# Designing a minibinder for HPr

The target is the phosphocarrier protein HPr from Eubacteriales, a small phosphate relay in bacterial sugar uptake.

Target sequence: MKEFSVTVNSATGLHARPASQLVSEASKFKSDIKLNKGDVSVNGKSIMGVLGLGVLTGDTIRITAEGTDEHEAVNALEALFEAGL

The starting binder is a helical protein of 94 residues: SNELLDRLWDEIDAEFYEFRRYLRRQPNYKEFLQNFDPEAIDKDGRYGRIARAFDDAQKALVKFENKKDLSEDDERELERILEEAKDEIREILQ

A model of the two together, with the target as the first chain:
Amino acid sequence: MKEFSVTVNSATGLHARPASQLVSEASKFKSDIKLNKGDVSVNGKSIMGVLGLGVLTGDTIRITAEGTDEHEAVNALEALFEAGL
Amino acid sequence: SNELLDRLWDEIDAEFYEFRRYLRRQPNYKEFLQNFDPEAIDKDGRYGRIARAFDDAQKALVKFENKKDLSEDDERELERILEEAKDEIREILQ
Repeated sequence: MKEFSVTVNSATGLHARPASQLVSEASKFKSDIKLNKGDVSVNGKSIMGVLGLGVLTGDTIRITAEGTDEHEAVNALEALFEAGL
Repeated sequence: SNELLDRLWDEIDAEFYEFRRYLRRQPNYKEFLQNFDPEAIDKDGRYGRIARAFDDAQKALVKFENKKDLSEDDERELERILEEAKDEIREILQ
């Protein structure tokens, strides 16, 4: 299992469009991908899950990937946030 | 600028805001969110249909966002898909 934590810098948080970018990227991988905020965990490949998590600007989330491509998944998702997600 | 796609993303946000208001009135909101895990969700149930509707809308928006030039037929198809998704959501909110 690989993981990273990120503080969301987007001015609007993870609203529909940036959440869609995350879901689309996560969906490329076979790994089980979860987003975690506090004690709530959602499937990172589900737009309903990601939007339901309610991630606002300044929130910190923990993203986990577990599977054969877990390294690639974490690298790609981390790069999305580094690019300004 | 693709004003149609921007408007449609705003419509998705608006529909989700209404659905989130509904969810906040449910007992155990946090536990409820885990029902949208594809491995745990009842795909034929009320909430499975909503999850599919949002997933379909998200995929359509991404598909058309990646096209350089949208035809009038493309725009009509995208609007149809999103209207169908909005209808599913509104059905459960009533």

The site spans the target's H15 and the helix carrying A16, R17 and S20, a second helix carrying I47, M48, L51 and G52, and a nearby strand. All structures and binding outcomes here are computed, with none measured at the bench.

Each variant changes the template, meaning the best binder up to that point. Residues belong to the binder unless marked as the target's.

## Variant 1

Is it correct to say that I50->V/Q58->A outperforms the template in predicted binding?

Result: Incorrect; they are on par. In helix 3, V50 only grazes target M48, which I50 rested against. A58 still touches target I47 but gives up glutamine's hydrogen bonds to target S20 and S24. V62 now meets target S20, perhaps compensating. The template stays.

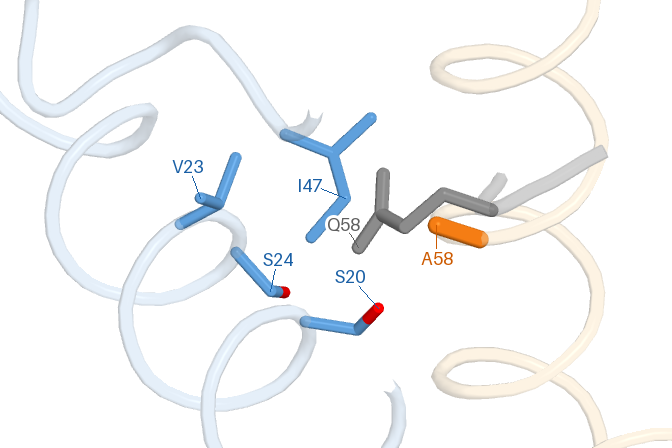
Q58->A near target S20, S24 and I47, with the old side chain gray, the new one orange and target residues blue. Only one of the repeated predictions is pictured each time, with dashes for its possible hydrogen bonds; the description keeps to bonds found in a majority of the models.

## Variant 2

Does D13->T/Q58->E cost any predicted binding?

Result: Yes, binding is lost. D13, in helix 1, hydrogen-bonds to target H15 and the backbone of target A16; threonine merely brushes both. E58 keeps a bond to target S20 but loses target S24 and I47. Either change could be responsible.

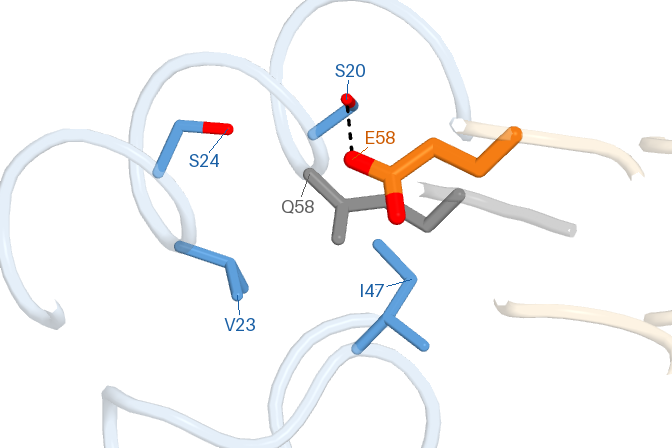
Q58->E near target S20, S24 and I47.

## Variant 3

How does F16->W/R20->T alter the predicted interaction?

Result: It is essentially unaltered, and the template stays. In helix 1, tryptophan covers target M48, L51 and G52 as phenylalanine did, suggesting room for either ring. T20 drops only the faint contacts R20 made around target G52.

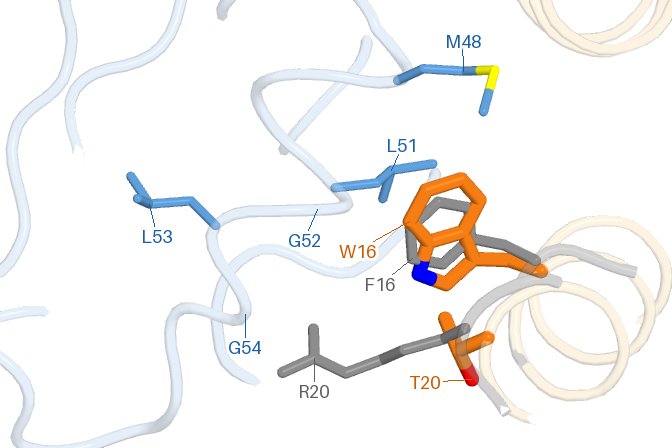
F16->W/R20->T near target M48, L51 and G52.

## Variant 4

Is L33->T/D55->F predicted to outperform the template?

Result: No, it underperforms. L33, in helix 2, lies against target G52, while the shorter, more polar threonine hardly reaches it. F55, in helix 3, only skims target I47, so its ring probably offers little in return.

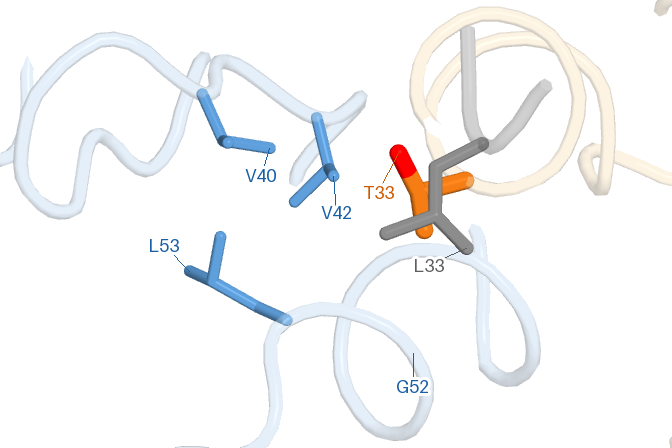
L33->T near target V40, V42 and G52.

## Variant 5

Does A51->I/E65->L carry a cost in modelled binding?

Result: Yes, binding drops. In helix 3, I51 gains contact with target M48, but its neighbor I50 loses it. Uncharged L65 cannot keep glutamate's salt bridge to target R17, plausibly the greater sacrifice.

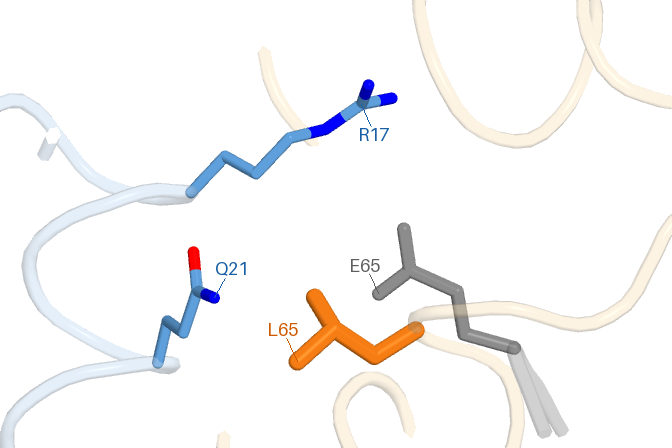
E65->L near target R17 and Q21.

## Variant 6

What does I50->L/N66->R do to the predicted interaction?

Result: It is enhanced, and this becomes the template. Leucine sits against target M48 as isoleucine did, and position 66, in helix 3, has no lasting target contact before or after. R20 gains a hydrogen bond to the target G52 backbone, but the changed residues' own contacts do not explain the improvement.

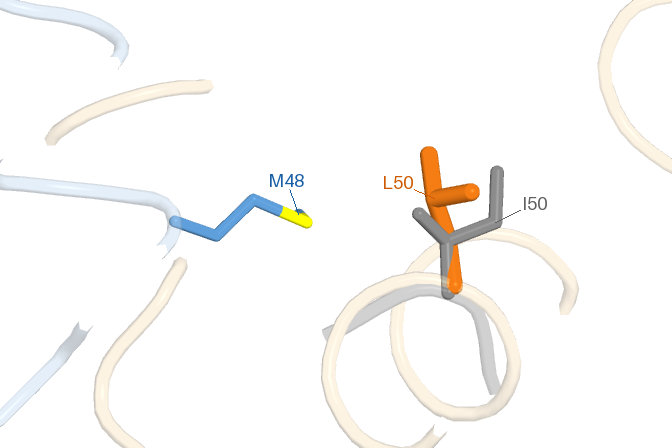
I50->L beside target M48.

## Variant 7

Is it correct that W9->D/Q58->L beats the template in predicted binding?

Result: Incorrect; it falls far behind. W9, in helix 1, spreads across target A16, R17 and S20. Aspartate forms a salt bridge with target R17 but leaves the other two, apparently a poor trade for a broad ring. L58 adds contact with target A16 but forfeits the bonds to target S20 and S24.

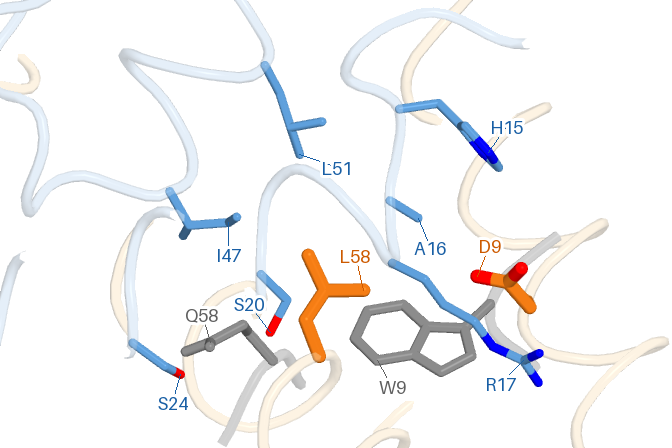
W9->D/Q58->L near target A16, R17, S20 and I47.

## Variant 8

Does F54->E/Q58->H cost anything in predicted binding?

Result: Yes, binding weakens. F54, in helix 3, rests on target M48; glutamate instead meets target I47, placing a charge against a greasy side chain, which is probably unfavorable. H58 keeps a hydrogen bond to target S20 but loses the one to target S24.

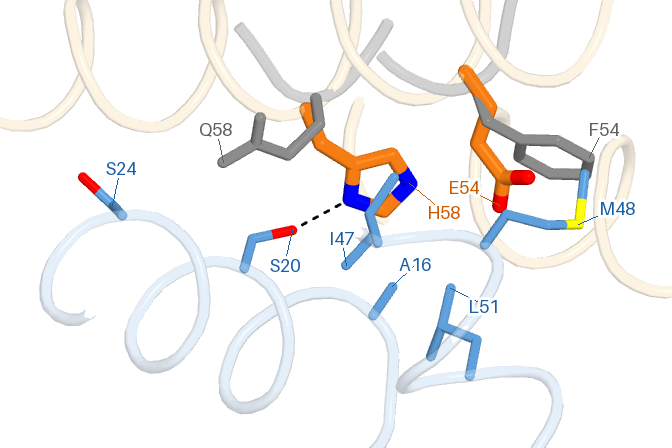
F54->E/Q58->H near target S20, I47 and M48.

## Variant 9

How does D13->Y/F36->M affect the modelled interaction?

Result: It is diminished. Y13 touches target H15, A16 and L51 but makes neither of aspartate's hydrogen bonds. In the loop after helix 2, M36 still meets target M48, though the backbone bond to target S46 disappears. Extra nonpolar contact seems not to replace these polar links.

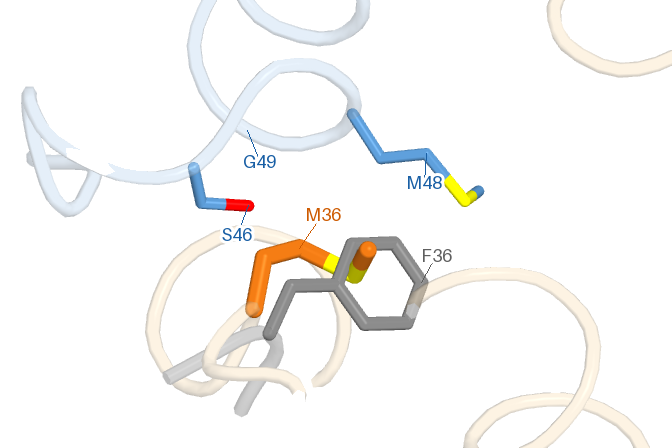
F36->M near target S46, M48 and G49.

## Variant 10

Is W9->Y/Q34->G expected to outperform the template?

Result: Yes, and it becomes the template. Tyrosine preserves the aromatic cover over target A16, R17 and S20, while position 34, in helix 2, remains marginal. R20 moves its hydrogen bond from the backbone of target G52 to that of target L51. The fit may be subtly better, but neither change can be credited alone.

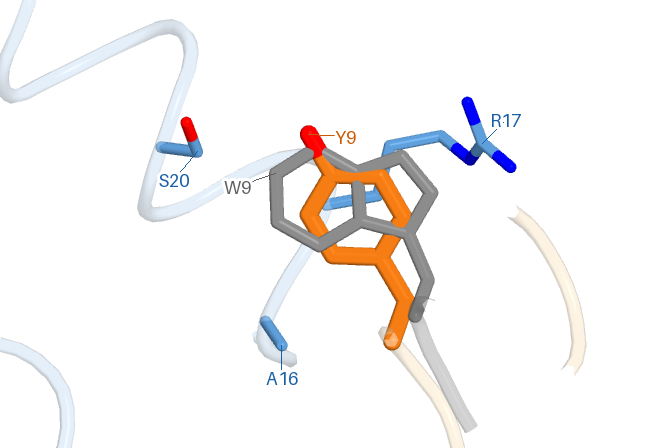
W9->Y beside target A16, R17 and S20.

## Variant 11

Does D13->M/F16->T cost any computed binding?

Result: Yes, a great deal. Methionine touches target H15 and A16 without hydrogen-bonding to them. The small T16 retains target L51 but no longer reaches target M48, and I12 leaves target A16. Helix 1 thus loses both polar and hydrophobic contacts.

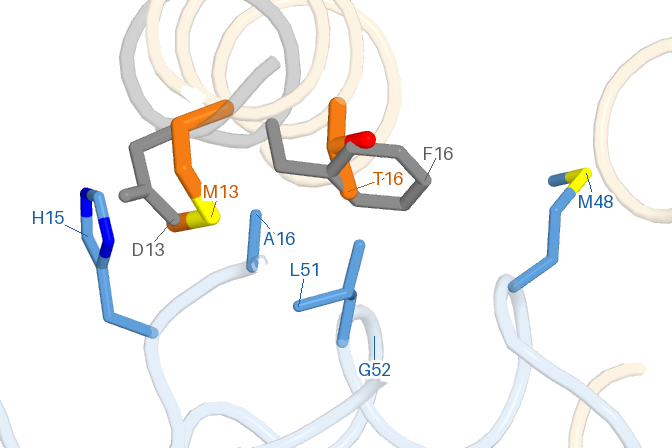
D13->M/F16->T near target H15, A16, M48 and L51.

## Variant 12

How does D13->L/A51->W/Q58->H alter the predicted interaction?

Result: It is greatly diminished. The binder cannot be placed reliably, so its new contacts are unknown. Leucine cannot supply D13's hydrogen bonds, tryptophan may crowd target M48, which A51 just grazed, and histidine may disturb Q58's bonds to target S20 and S24.

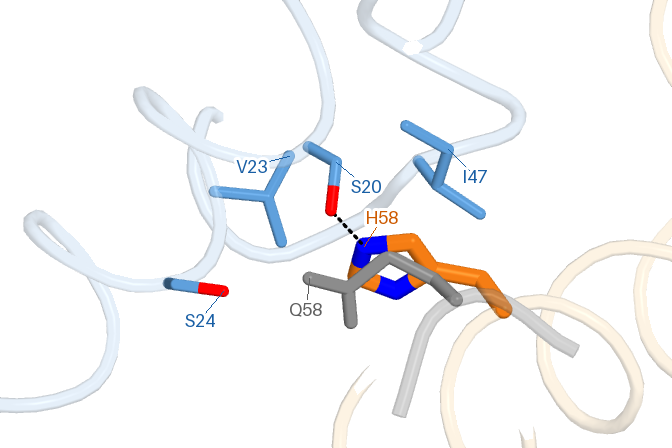
Q58->H near target S20, S24 and I47.

## Variant 13

Is it correct that Y9->W/L50->I/R66->N outperforms the template in predicted binding?

Result: Incorrect; it underperforms. Restoring these starting residues preserves their contacts: position 9 with target A16, R17 and S20, position 50 with target M48, and none for position 66. R20's bond returns from target L51 to target G52. The reversals hurt as a group, for no clear structural reason.

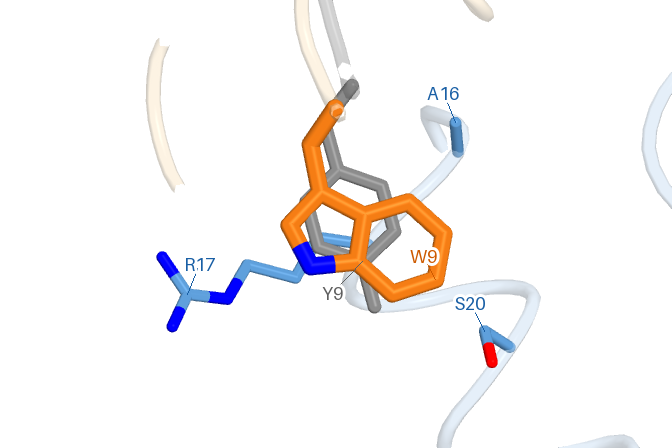
Y9->W beside target A16, R17 and S20.

## Variant 14

Does L50->A/E65->D cost any predicted binding?

Result: No, it gains, and becomes the template. Alanine still touches target M48, and the shorter aspartate keeps the salt bridge to target R17. I89, in helix 4, now reaches target M48 as F54 loses it, and F36 meets target G49. The smaller side chains may let the surfaces settle differently.

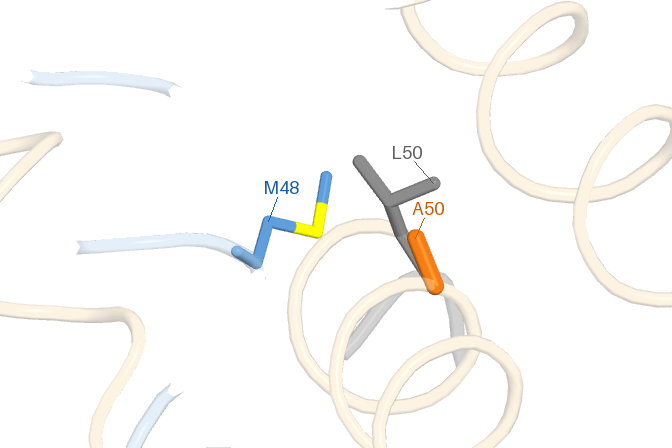
L50->A beside target M48.

## Variant 15

What does D13->T/F36->W do to the modelled interaction?

Result: It is sharply diminished. T13 again lacks the bonds to target H15 and A16. W36 keeps contact with target M48 and G49 but loses the backbone bond to target S46. R20 also releases target L51 and G52, suggesting a wider disturbance.

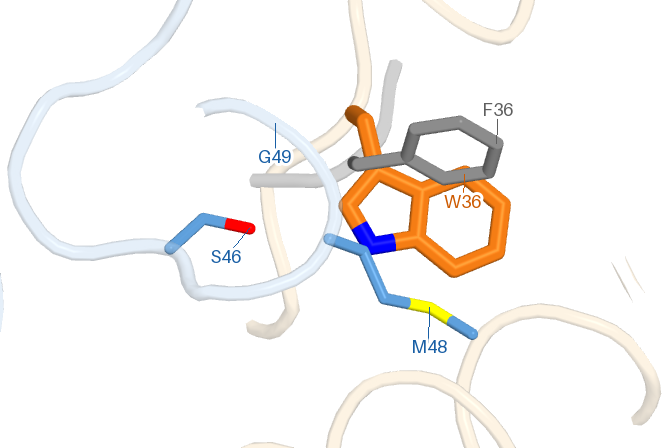
F36->W near target S46, M48 and G49.

## Variant 16

Is D13->S/R20->K predicted to outperform the template?

Result: No, it does far worse. Serine only brushes target H15 and A16, so a hydroxyl seems a poor substitute for the carboxylate. Lysine keeps arginine's charge and its contact with target G52, but not its bond to the target L51 backbone.

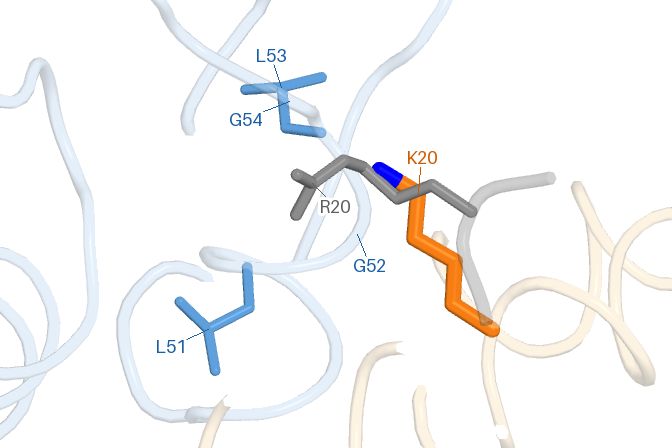
R20->K near target L51, G52 and G54.

## Variant 17

Does N2->H/Y9->E/F16->E cost anything in predicted binding?

Result: Yes, heavily, and no dependable bound arrangement emerges. N2, in the opening loop, had no lasting target contact. The likelier cause is putting charges in place of the rings that covered target A16, R17 and S20 and the hydrophobic target M48 and L51.

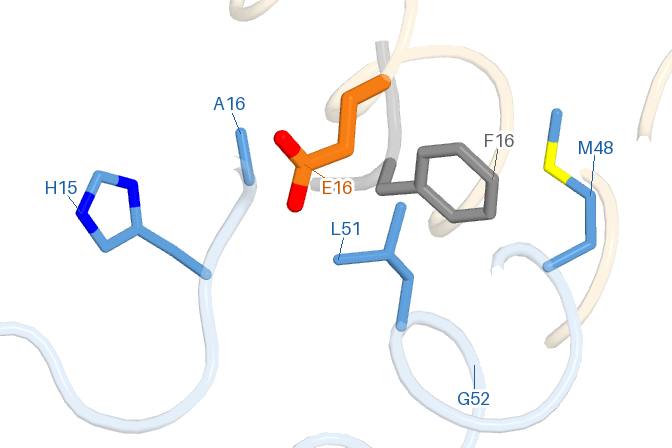
F16->E near target M48, L51 and G52.

## Variant 18

How does Y29->M/N35->T/D55->E alter the predicted interaction?

Result: It is enhanced, and this becomes the template. Positions 29 and 35, in helix 2, make no stable target contact before or after, and E55, like D55, only skims target I47. F19 gains target G52 and F54 regains target M48, so the benefit may be indirect.

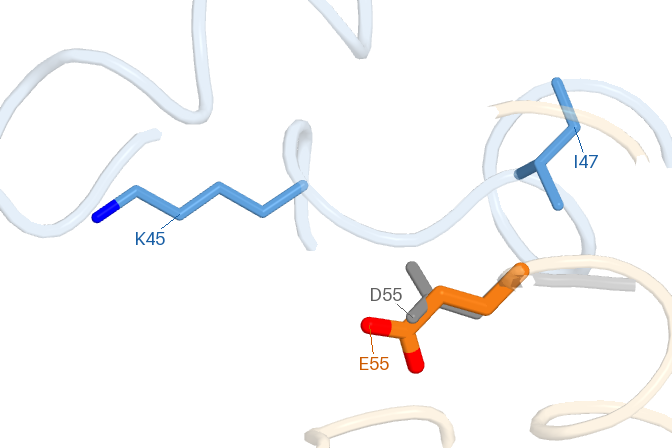
D55->E near target K45 and I47.

## The final design

Variant 18 is the best overall, with a confidently modelled interface and predicted binding far above the start. It carries W9->Y/Y29->M/Q34->G/N35->T/I50->A/D55->E/E65->D/N66->R.

Final sequence: SNELLDRLYDEIDAEFYEFRRYLRRQPNMKEFLGTFDPEAIDKDGRYGRAARAFEDAQKALVKFDRKKDLSEDDERELERILEEAKDEIREILQ

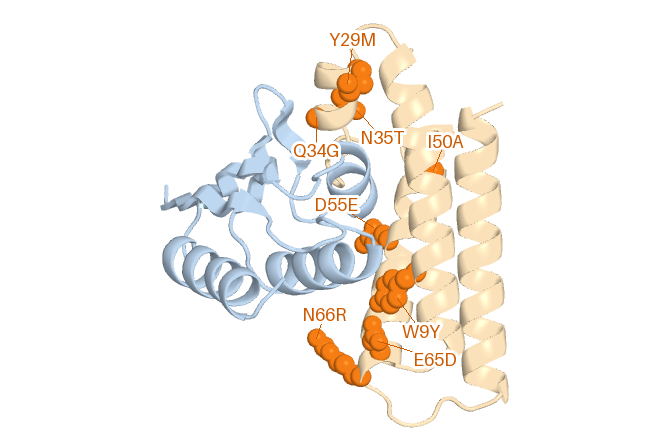
The final complex, with the target pale blue, the binder pale orange and side chains that differ from the start as orange spheres.

## What HPr wants from a binder

Because changes come in groups, these preferences are inferences. The predictions most consistently favor aspartate at position 13, hydrogen-bonded to target H15 and the target A16 backbone. Every variant replacing it fares worse.

They also favor aromatic rings at position 9, over target A16 and R17, and at position 16, over target M48 and L51. F19, F36, F54 and I89 complete a hydrophobic pocket around target M48, while L33 lies against target G52. Acidic residues at positions 6 and 65 pair with target R17, and K30 pairs with target D39. Q58 and R20 add hydrogen bonds to target S20 and L51, although early variants lose either residue with little predicted cost. Position 50 tolerates aliphatic side chains as small as alanine.

The predictions argue against swapping the rings at 9, 16 or 54 for charged or small polar residues, removing the acid at 65, or trading the hydrogen bonds of D13 for hydrophobic bulk.